Q: A phenylalanine on one of the target's helices lies against several binder side chains at once. What are these two proteins?

A: The target is a helix-turn-helix domain-containing protein from Microbacteriaceae, possibly just one domain of it, and its partner is a helical minibinder of 92 residues. Every structure and outcome here is computed, not measured.

Q: Here are the sequences.

Target: MERYCLRMNTQTVRQMVASAVTFELGRADRSKRWLSEKTGIPYSTLDRRLKGQKDFTFTDLANIANVLGVSPSVFTPSVFARTETAA

Starting binder: NRDRERRERRRFRRALSRHERQLEQLLRQLRRLRRDRGSERIEDLIELVRSRLEDIREVQDTTNLSVARFAVEPGRRFVSYIEREIAALRSS

Predicted starting complex, target first:
Amino acid sequence: MERYCLRMNTQTVRQMVASAVTFELGRADRSKRWLSEKTGIPYSTLDRRLKGQKDFTFTDLANIANVLGVSPSVFTPSVFARTETAA
Amino acid sequence: NRDRERRERRRFRRALSRHERQLEQLLRQLRRLRRDRGSERIEDLIELVRSRLEDIREVQDTTNLSVARFAVEPGRRFVSYIEREIAALRSS
């Protein structure tokens, strides 16, 4: 408990976004190459971003959400999108 | 229809500009705190705000409503988070 806190920095945000994209890709049972082809993001660029080596842009995330058929909000870190009463 | 889309694009463009100004104000506050008592936490917050400001500026002229909506919708919560962190730093 004491060691665990929700302190955000750019590395944490980047990692959370990359993990969310990876999770949604796995849920859809699609490969990184498929996603690269469907979004037009070059494969090497997509791979670096999924590894957390570079940030996804807002444009990337909106396009990825559209291609996967999910709400873009699934890629927003929960601390910035906390709306538990929004149904 | 094209009139509704134009009105919505203008609405989101205004929201993006307002958010940009909020981020700039937060950045100025954080930089003053850094001058008075620098810390790793303040540097982390500065980088968070700078990163988001860069992202918002990059999409200011977007015609893609999905991109604009994604950029705007979490913005208030982001600002609120930074404001809470600043308040905590000032009371410590």
């Amino acid at each position: 408990m004491e060691r665990y806190c929700l302190r955000m920095n750019t590395q944490t945000v980047r990692q959370m976004v990359a993990s969310a994209v990876t999770f949604e890709l796995g849920r859809a049972d699609r490969s990184k190459r498929w996603l690269s082809e469907k979004t037009g993001i070059p494969y090497s660029t997509l791979d670096r971003r999924l590894k957390g080596q570079k940030d996804f842009t807002f444009t990337d995330l909106a396009n990825i959400a559209n291609v996967l058929g999910v709400s873009p909000s699934v890629f927003t870190p929960s601390v910035f999108a906390r709306t538990e009463t929004a149904a | 229809n094209r009139d509704r889309e134009r009105r919505e694009r203008r609405r989101f463009r205004r929201a993006l500009s307002r958010h940009e100004r909020q981020l700039e104000q937060l950045l100025r506050q954080l930089r003053r705190l850094r001058r008075d008592r620098g810390s790793e936490r303040i540097e982390d917050l500065i980088e968070l705000v700078r990163s988001r400001l860069e992202d918002i500026r990059e999409v200011q002229d977007t015609t893609n409503l999905s991109v604009a909506r994604f950029a705007v919708e979490p913005g208030r919560r982001f600002v609120s988070y930074i404001e809470r962190e600043i308040a905590a730093l000032r009371s410590s």

Where does that phenylalanine fit in?

A: It is the target's F58, which meets the binder's second and third helices. The site also takes in the target's R7 to T10 and the region around its F80. Each round mutates one binder residue in the template, the best design so far, and compares the result with that template.

Q: The binder's F78, in helix 3, rests against the target's F80. Does F78M leave the target bound more firmly?

A: No, less firmly, by prediction. Methionine still reaches F80, and the binder's E40 gains a salt bridge to the target's R7, but the binder's R77 loses the target's A81. A flexible chain probably matches F80 less well than a flat ring does.

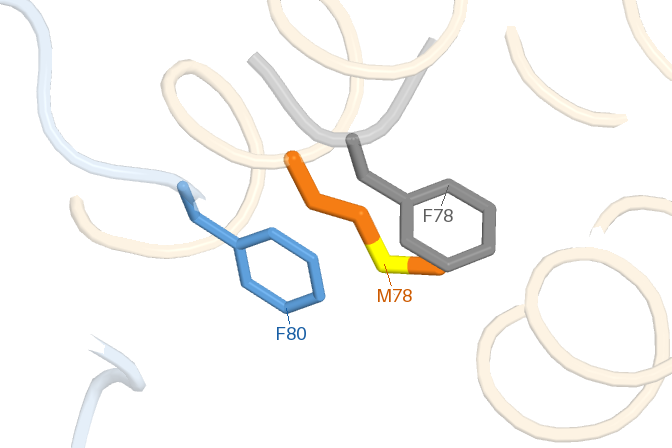
F78M beside the target's F80, with the old side chain gray, the new one orange and target residues blue. Dashes in these pictures mark polar contacts in a single prediction; some don't hold up in repeat predictions, and the text doesn't count them.

Q: Consider F78T, at that same contact with the target's F80. Does it raise, lower or preserve binding?

A: It lowers predicted binding sharply, and no reliable bound arrangement emerges. Threonine is short and partly polar, so it probably cannot cover F80 even as well as methionine. F78 stays.

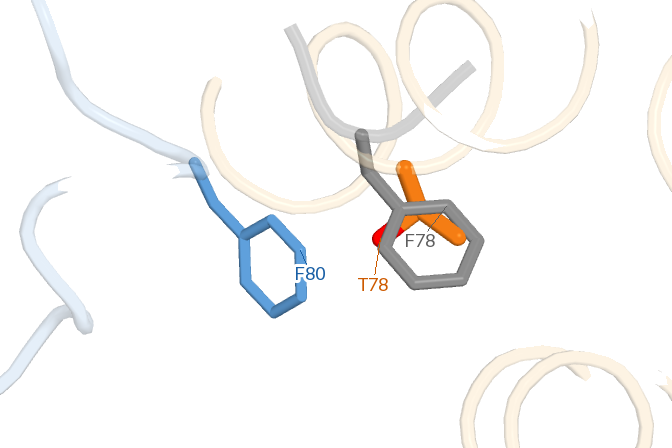
F78T overlaid on the earlier design's pose, with the target's F80.

Q: The binder's F70, in helix 3, touches the target's F58, L61 and P72. Does F70V reduce the hold?

A: No, the predicted hold becomes firmer, and V70 enters the template. Valine keeps those partners and adds the target's A62. A compact side chain may let the helix settle more closely into this hydrophobic patch.

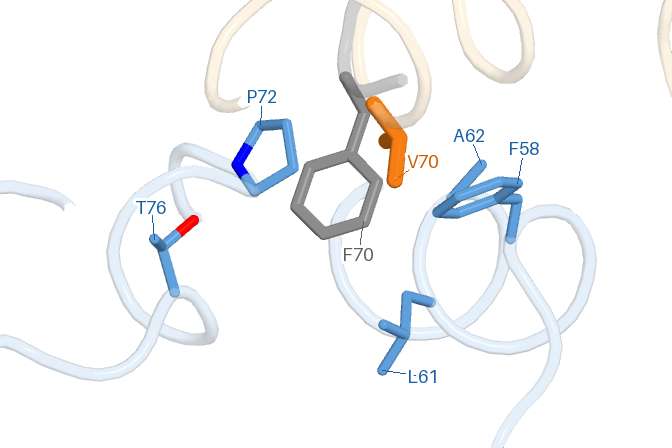
F70V among the target's F58, L61, A62, P72 and T76.

Q: A turn away, the binder's V67 leans on the target's T59. Does V67A strengthen binding?

A: No, predicted binding gets much weaker, with no dependable placement of the binder. Alanine lacks valine's branching methyl groups and probably leaves a gap against T59.

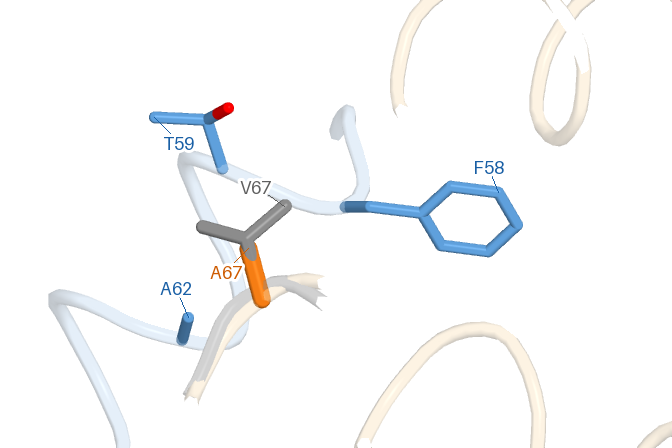
V67A overlaid on the earlier design's pose, with the target's F58, T59 and A62.

Q: The binder's R52, in helix 2, only grazes the target's F58. What happens with R52Y?

A: Binding is predicted to weaken. Tyrosine does lie against F58, but the binder's I56 loses its own contact there. The new ring may displace a useful neighbor, so R52 stays.

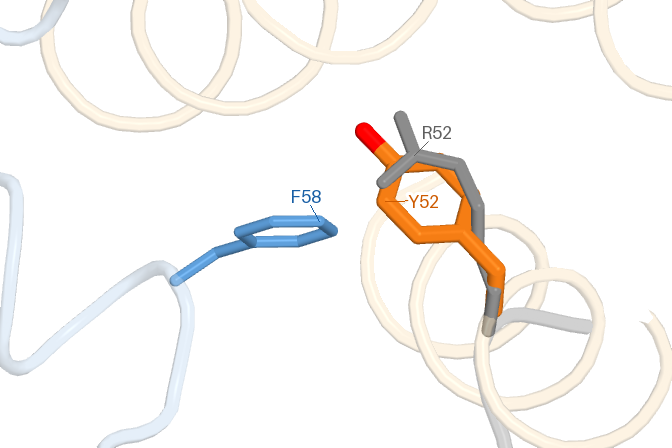
R52Y next to the target's F58.

Q: The binder's R77, in helix 3, touches the target's F80 in this template. Is the target bound more firmly with R77P?

A: Yes, more firmly in the prediction, and P77 is carried forward. Proline keeps the F80 contact, and the binder's R84 gains a hydrogen bond to the backbone of the target's V79. Proline often disrupts helices, but here its rigid ring may set a local shape that suits the target.

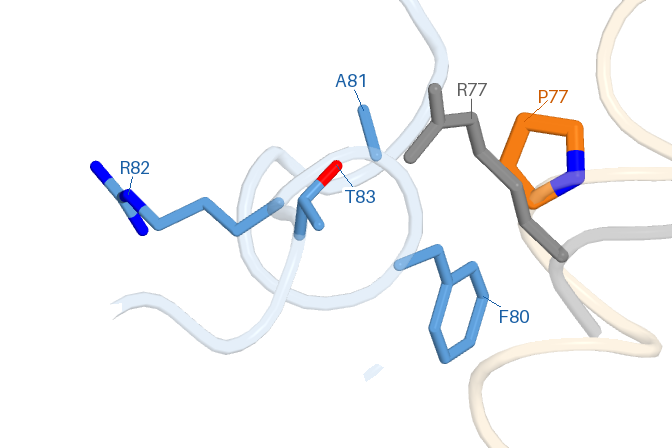
R77P with the target's F80, A81, R82 and T83.

Q: Consider G75S, at a helix 3 position with no lasting target contact. Does binding rise, fall or hold?

A: It is predicted to rise, so S75 joins the template. Serine has no lasting contact either, leaving the gain unexplained by the interface. Replacing a flexible glycine may steady the helix.

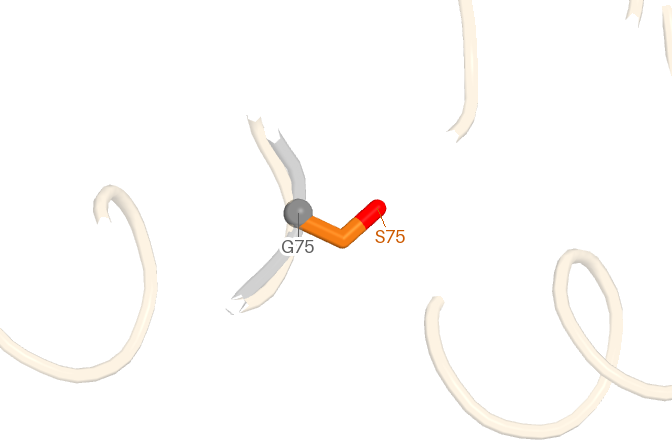
G75S, with no target residue near enough to be drawn.

Q: The binder's E73, also in helix 3, sits against the target's S73. Does E73F reduce the hold?

A: Yes, the predicted hold is greatly reduced. Phenylalanine still touches S73, and the binder's Y81 even gains a hydrogen bond to the backbone of the target's M8. The contacts don't account for the loss, though a large greasy ring may be ill suited beside a small polar serine.

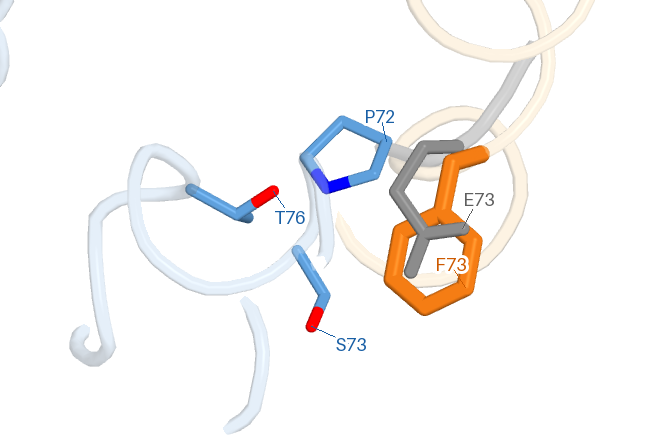
E73F near the target's P72, S73 and T76.

Q: The binder's L48, in helix 2, nestles among the target's M8, N9, T10 and V13. Does L48F strengthen binding?

A: No, predicted binding stays roughly where it is, and the template keeps leucine. The ring retains those partners and reaches the target's F80. The binder's R41 gains contact with the target's R7, and its Y81 bonds to the M8 backbone. However, the binder's D44, E47 and I56 lose the target's N9, T10 and F58, respectively, so the gains and losses may cancel.

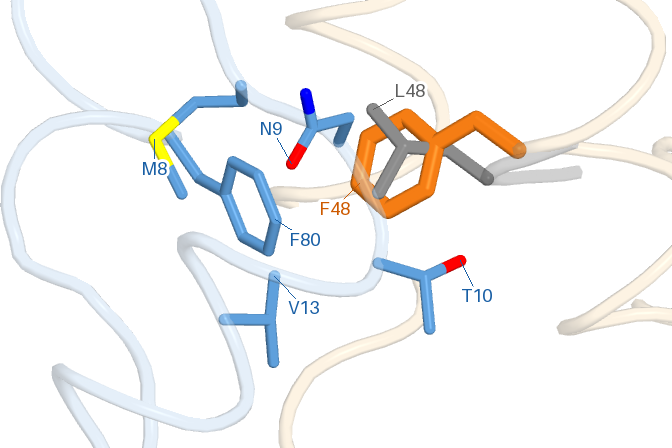
L48F among the target's M8, N9, T10, V13 and F80.

Q: The binder's P77 now touches the target's T76, F80 and A81. What happens if we restore arginine with P77R?

A: Predicted binding gets much weaker. Of those partners, arginine keeps only F80. This agrees with the earlier round at this position and suggests that the compact ring fits here better than a long, charged chain.

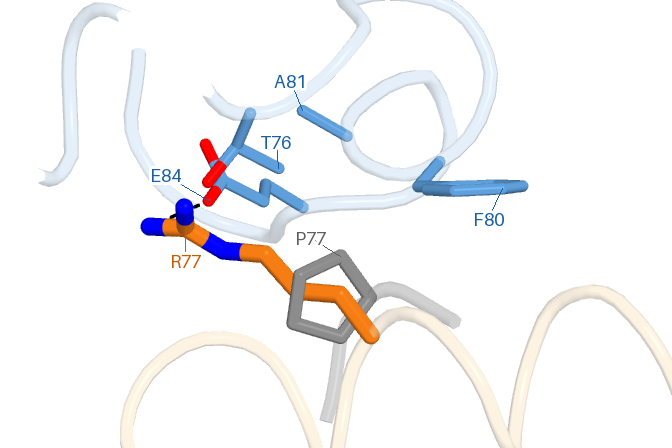
P77R with the target's T76, F80, A81 and E84.

Q: The binder's I56, in helix 2, presses against the target's F58. Does I56M give a firmer grip?

A: No, the predicted grip is far weaker, and the complex has no trustworthy arrangement. Both residues are hydrophobic, so shape is the likelier cause: branched isoleucine may offer F58 a firmer surface than flexible methionine.

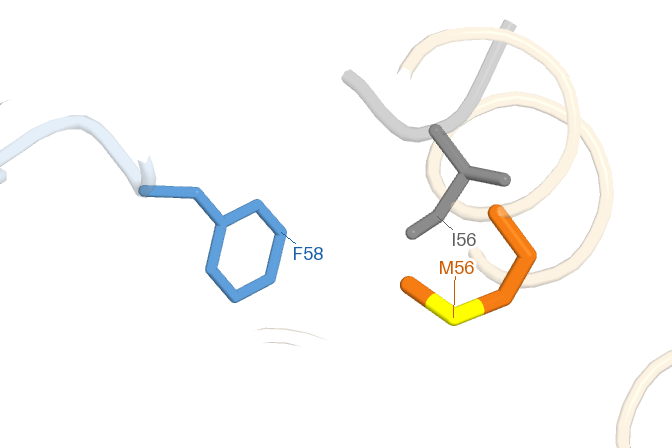
I56M beside the target's F58.

Q: Consider F78M on the current template, where the binder's F78 still meets the target's F80. Does it raise, lower or preserve binding?

A: It lowers predicted binding again. Methionine keeps F80, but the binder's I56 loses the target's F58, and its E73 loses the target's S73. The apparent preference for a ring here holds in both backgrounds.

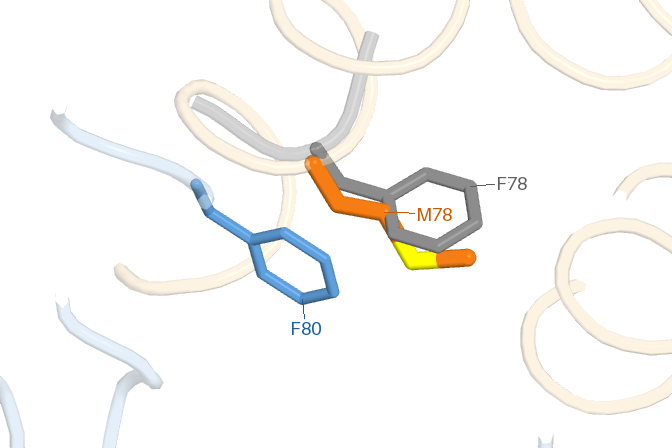
F78M on the updated template, with the target's F80.

Q: The binder's Y81, in helix 3, spans the target's M8 and F80. Does Y81Q reduce the hold?

A: Yes, the predicted hold drops steeply. Glutamine touches both residues, but the binder's E47 loses the target's T10, and its R84 loses a hydrogen bond to the target's F80 backbone. A narrow polar chain probably cannot replace a broad ring between these hydrophobic partners.

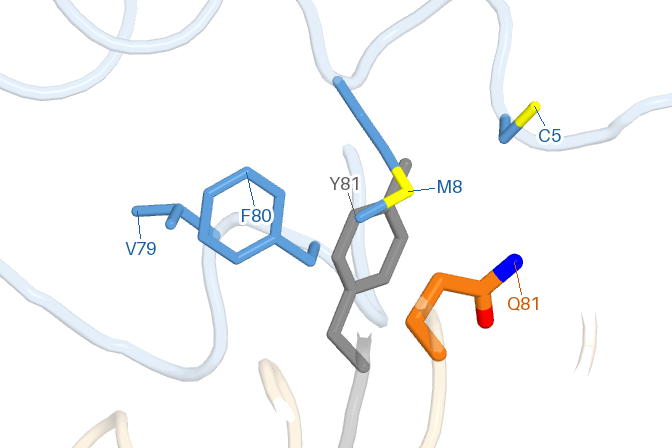
Y81Q with the target's C5, M8, V79 and F80.

Q: Back to the binder's L48, amid the target's M8, N9, T10 and V13. Does L48A strengthen binding?

A: No, it is predicted to be far weaker, with no convincing bound position. Alanine probably leaves empty a space that either leucine or phenylalanine can fill.

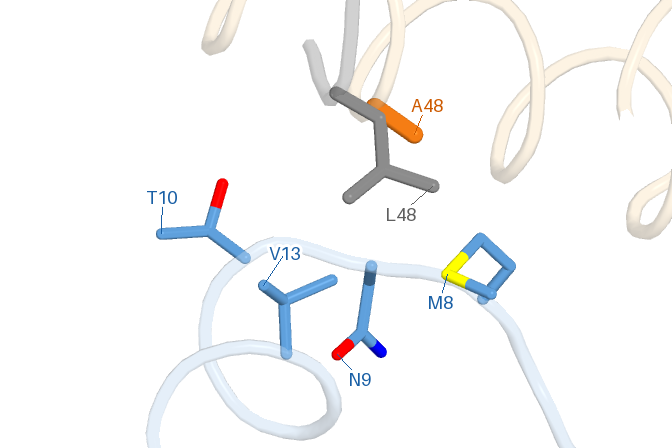
L48A overlaid on the earlier design's pose, with the target's M8, N9, T10 and V13.

Q: And what happens with L48Q, replacing the leucine in that same cluster?

A: Predicted binding again falls heavily, and the binder's placement is uncertain. Glutamine is close to leucine in size but ends in a polar amide. Together, the substitutions suggest that this position needs both bulk and hydrophobic character.

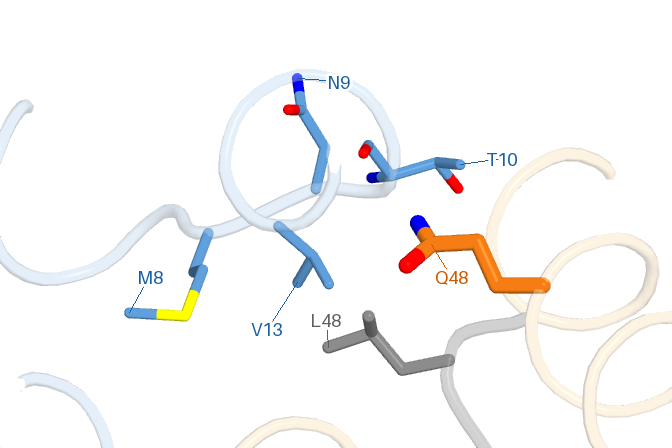
L48Q overlaid on the earlier design's pose, with the target's M8, N9, T10 and V13.

Q: The binder's D44, in helix 2, forms a salt bridge with the target's R7 and touches its N9. Is the target held more firmly with D44T?

A: No, much less firmly, by prediction. Threonine keeps N9 but has no charge to pair with R7, and the binder's L48 loses the target's V13. The missing salt bridge is the likeliest cause.

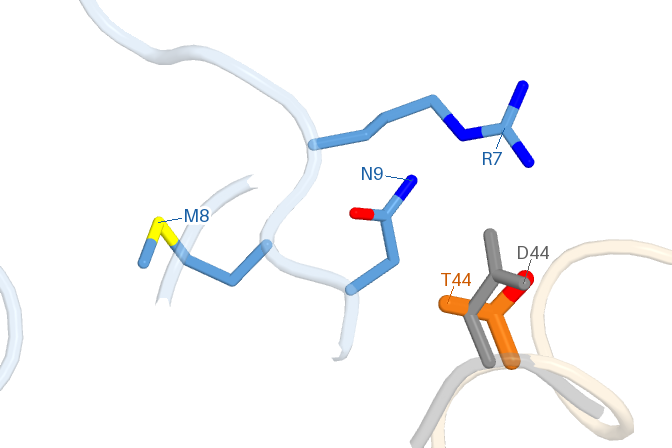
D44T with the target's R7, M8 and N9.

Q: Consider S66L, where the binder's helix 3 serine just brushes the target's A62. Does binding rise, fall or hold?

A: It is predicted to hold about steady, so the template keeps serine. Leucine lies against the target's A62 and N66, and the binder's Y81 gains a hydrogen bond to the target's M8 backbone. Extra contact at what seems to be the rim of the site brings no clear benefit.

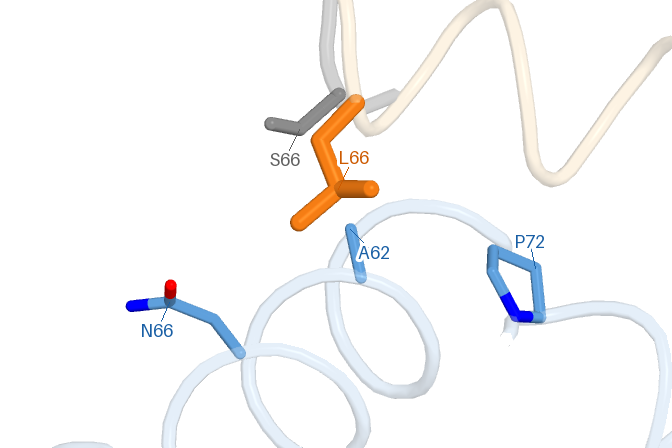
S66L near the target's A62, N66 and P72.

Q: The binder's R52 still makes only glancing contact with the target's F58. Does R52E reduce the hold?

A: Yes, the predicted hold is severely reduced, and no bound arrangement is credible. So faint a contact doesn't explain that. Arginine might support its own helix by pairing with the binder's D55, a turn away, which neither tyrosine nor glutamate could do in the same way.

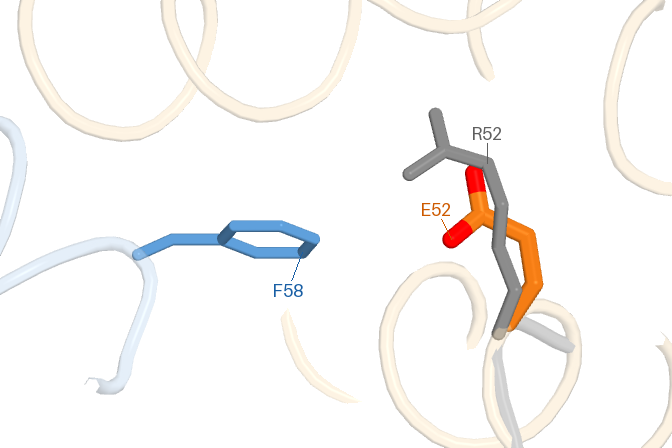
R52E overlaid on the earlier design's pose, with the target's F58.

Q: The binder's D55 itself lies against the target's F58. Does D55R strengthen binding?

A: No, predicted binding gets far weaker, and the binder has no well-defined position. Arginine may crowd F58 or repel the binder's R52, though without a reliable structure both ideas are tentative.

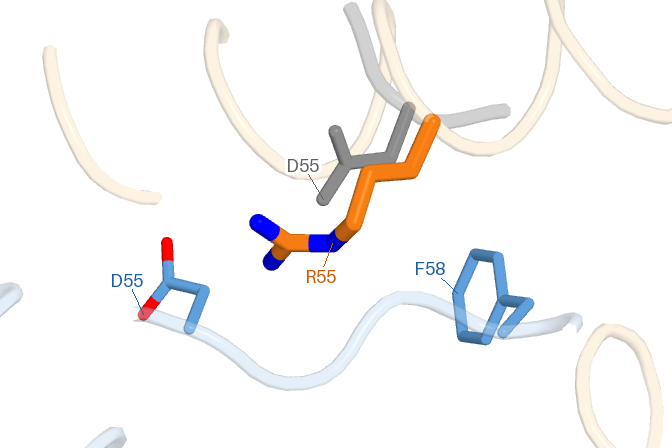
The binder's D55R overlaid on the earlier design's pose, with the target's own D55 and F58.

Q: Which design is best overall?

A: The one carrying F70V, R77P and G75S. It is predicted to bind far better than the starting design, with a confidently modelled interface.

Final binder: NRDRERRERRRFRRALSRHERQLEQLLRQLRRLRRDRGSERIEDLIELVRSRLEDIREVQDTTNLSVARVAVEPSRPFVSYIEREIAALRSS

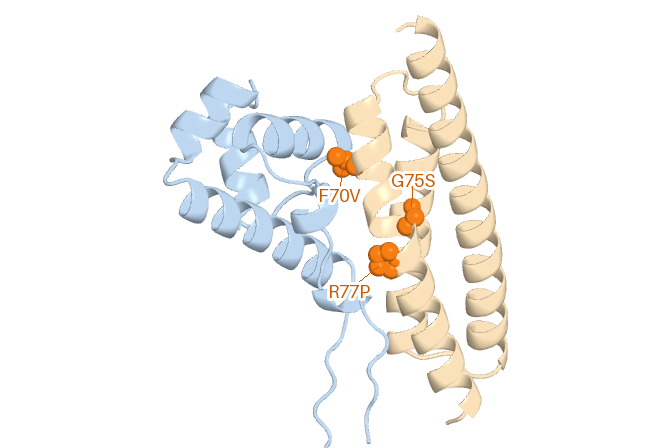
The whole final complex, with the target pale blue, the binder pale orange and the side chains that differ from the start as orange spheres.

Q: What does this target want from a binder?

A: The predictions favor a close hydrophobic fit around the target's F58 and F80. On the F58 side, that means branched side chains on the binder: I56 against F58, V67 against the target's T59, and V70, in preference to phenylalanine, in the patch formed by the target's F58, L61, A62 and P72. The binder's V59 and A71 also touch F58, but are untested.

Around the target's F80, they favor rings: the binder's P77, F78 and Y81, with Y81 reaching the target's M8 as well. Binder position 48 needs a sizeable hydrophobic residue against the target's M8 to V13, and leucine and phenylalanine fare about equally.

Among polar residues, the predictions favor the binder's D44 opposite the target's R7, which the binder's E40 also pairs with in the final model. They favor keeping the binder's R52, D55 and E73, and serine over glycine at 75, although the contacts explain these less well.

They argue against trimming binder positions 48, 67 or 78 to small side chains, putting glutamine at 48 or 81, using methionine at 56 or 78, and reversing the charge at 52 or 55. Bulk added merely to gain contact is also unpromising: it brings no predicted benefit at 66, and a loss at 52 and 73.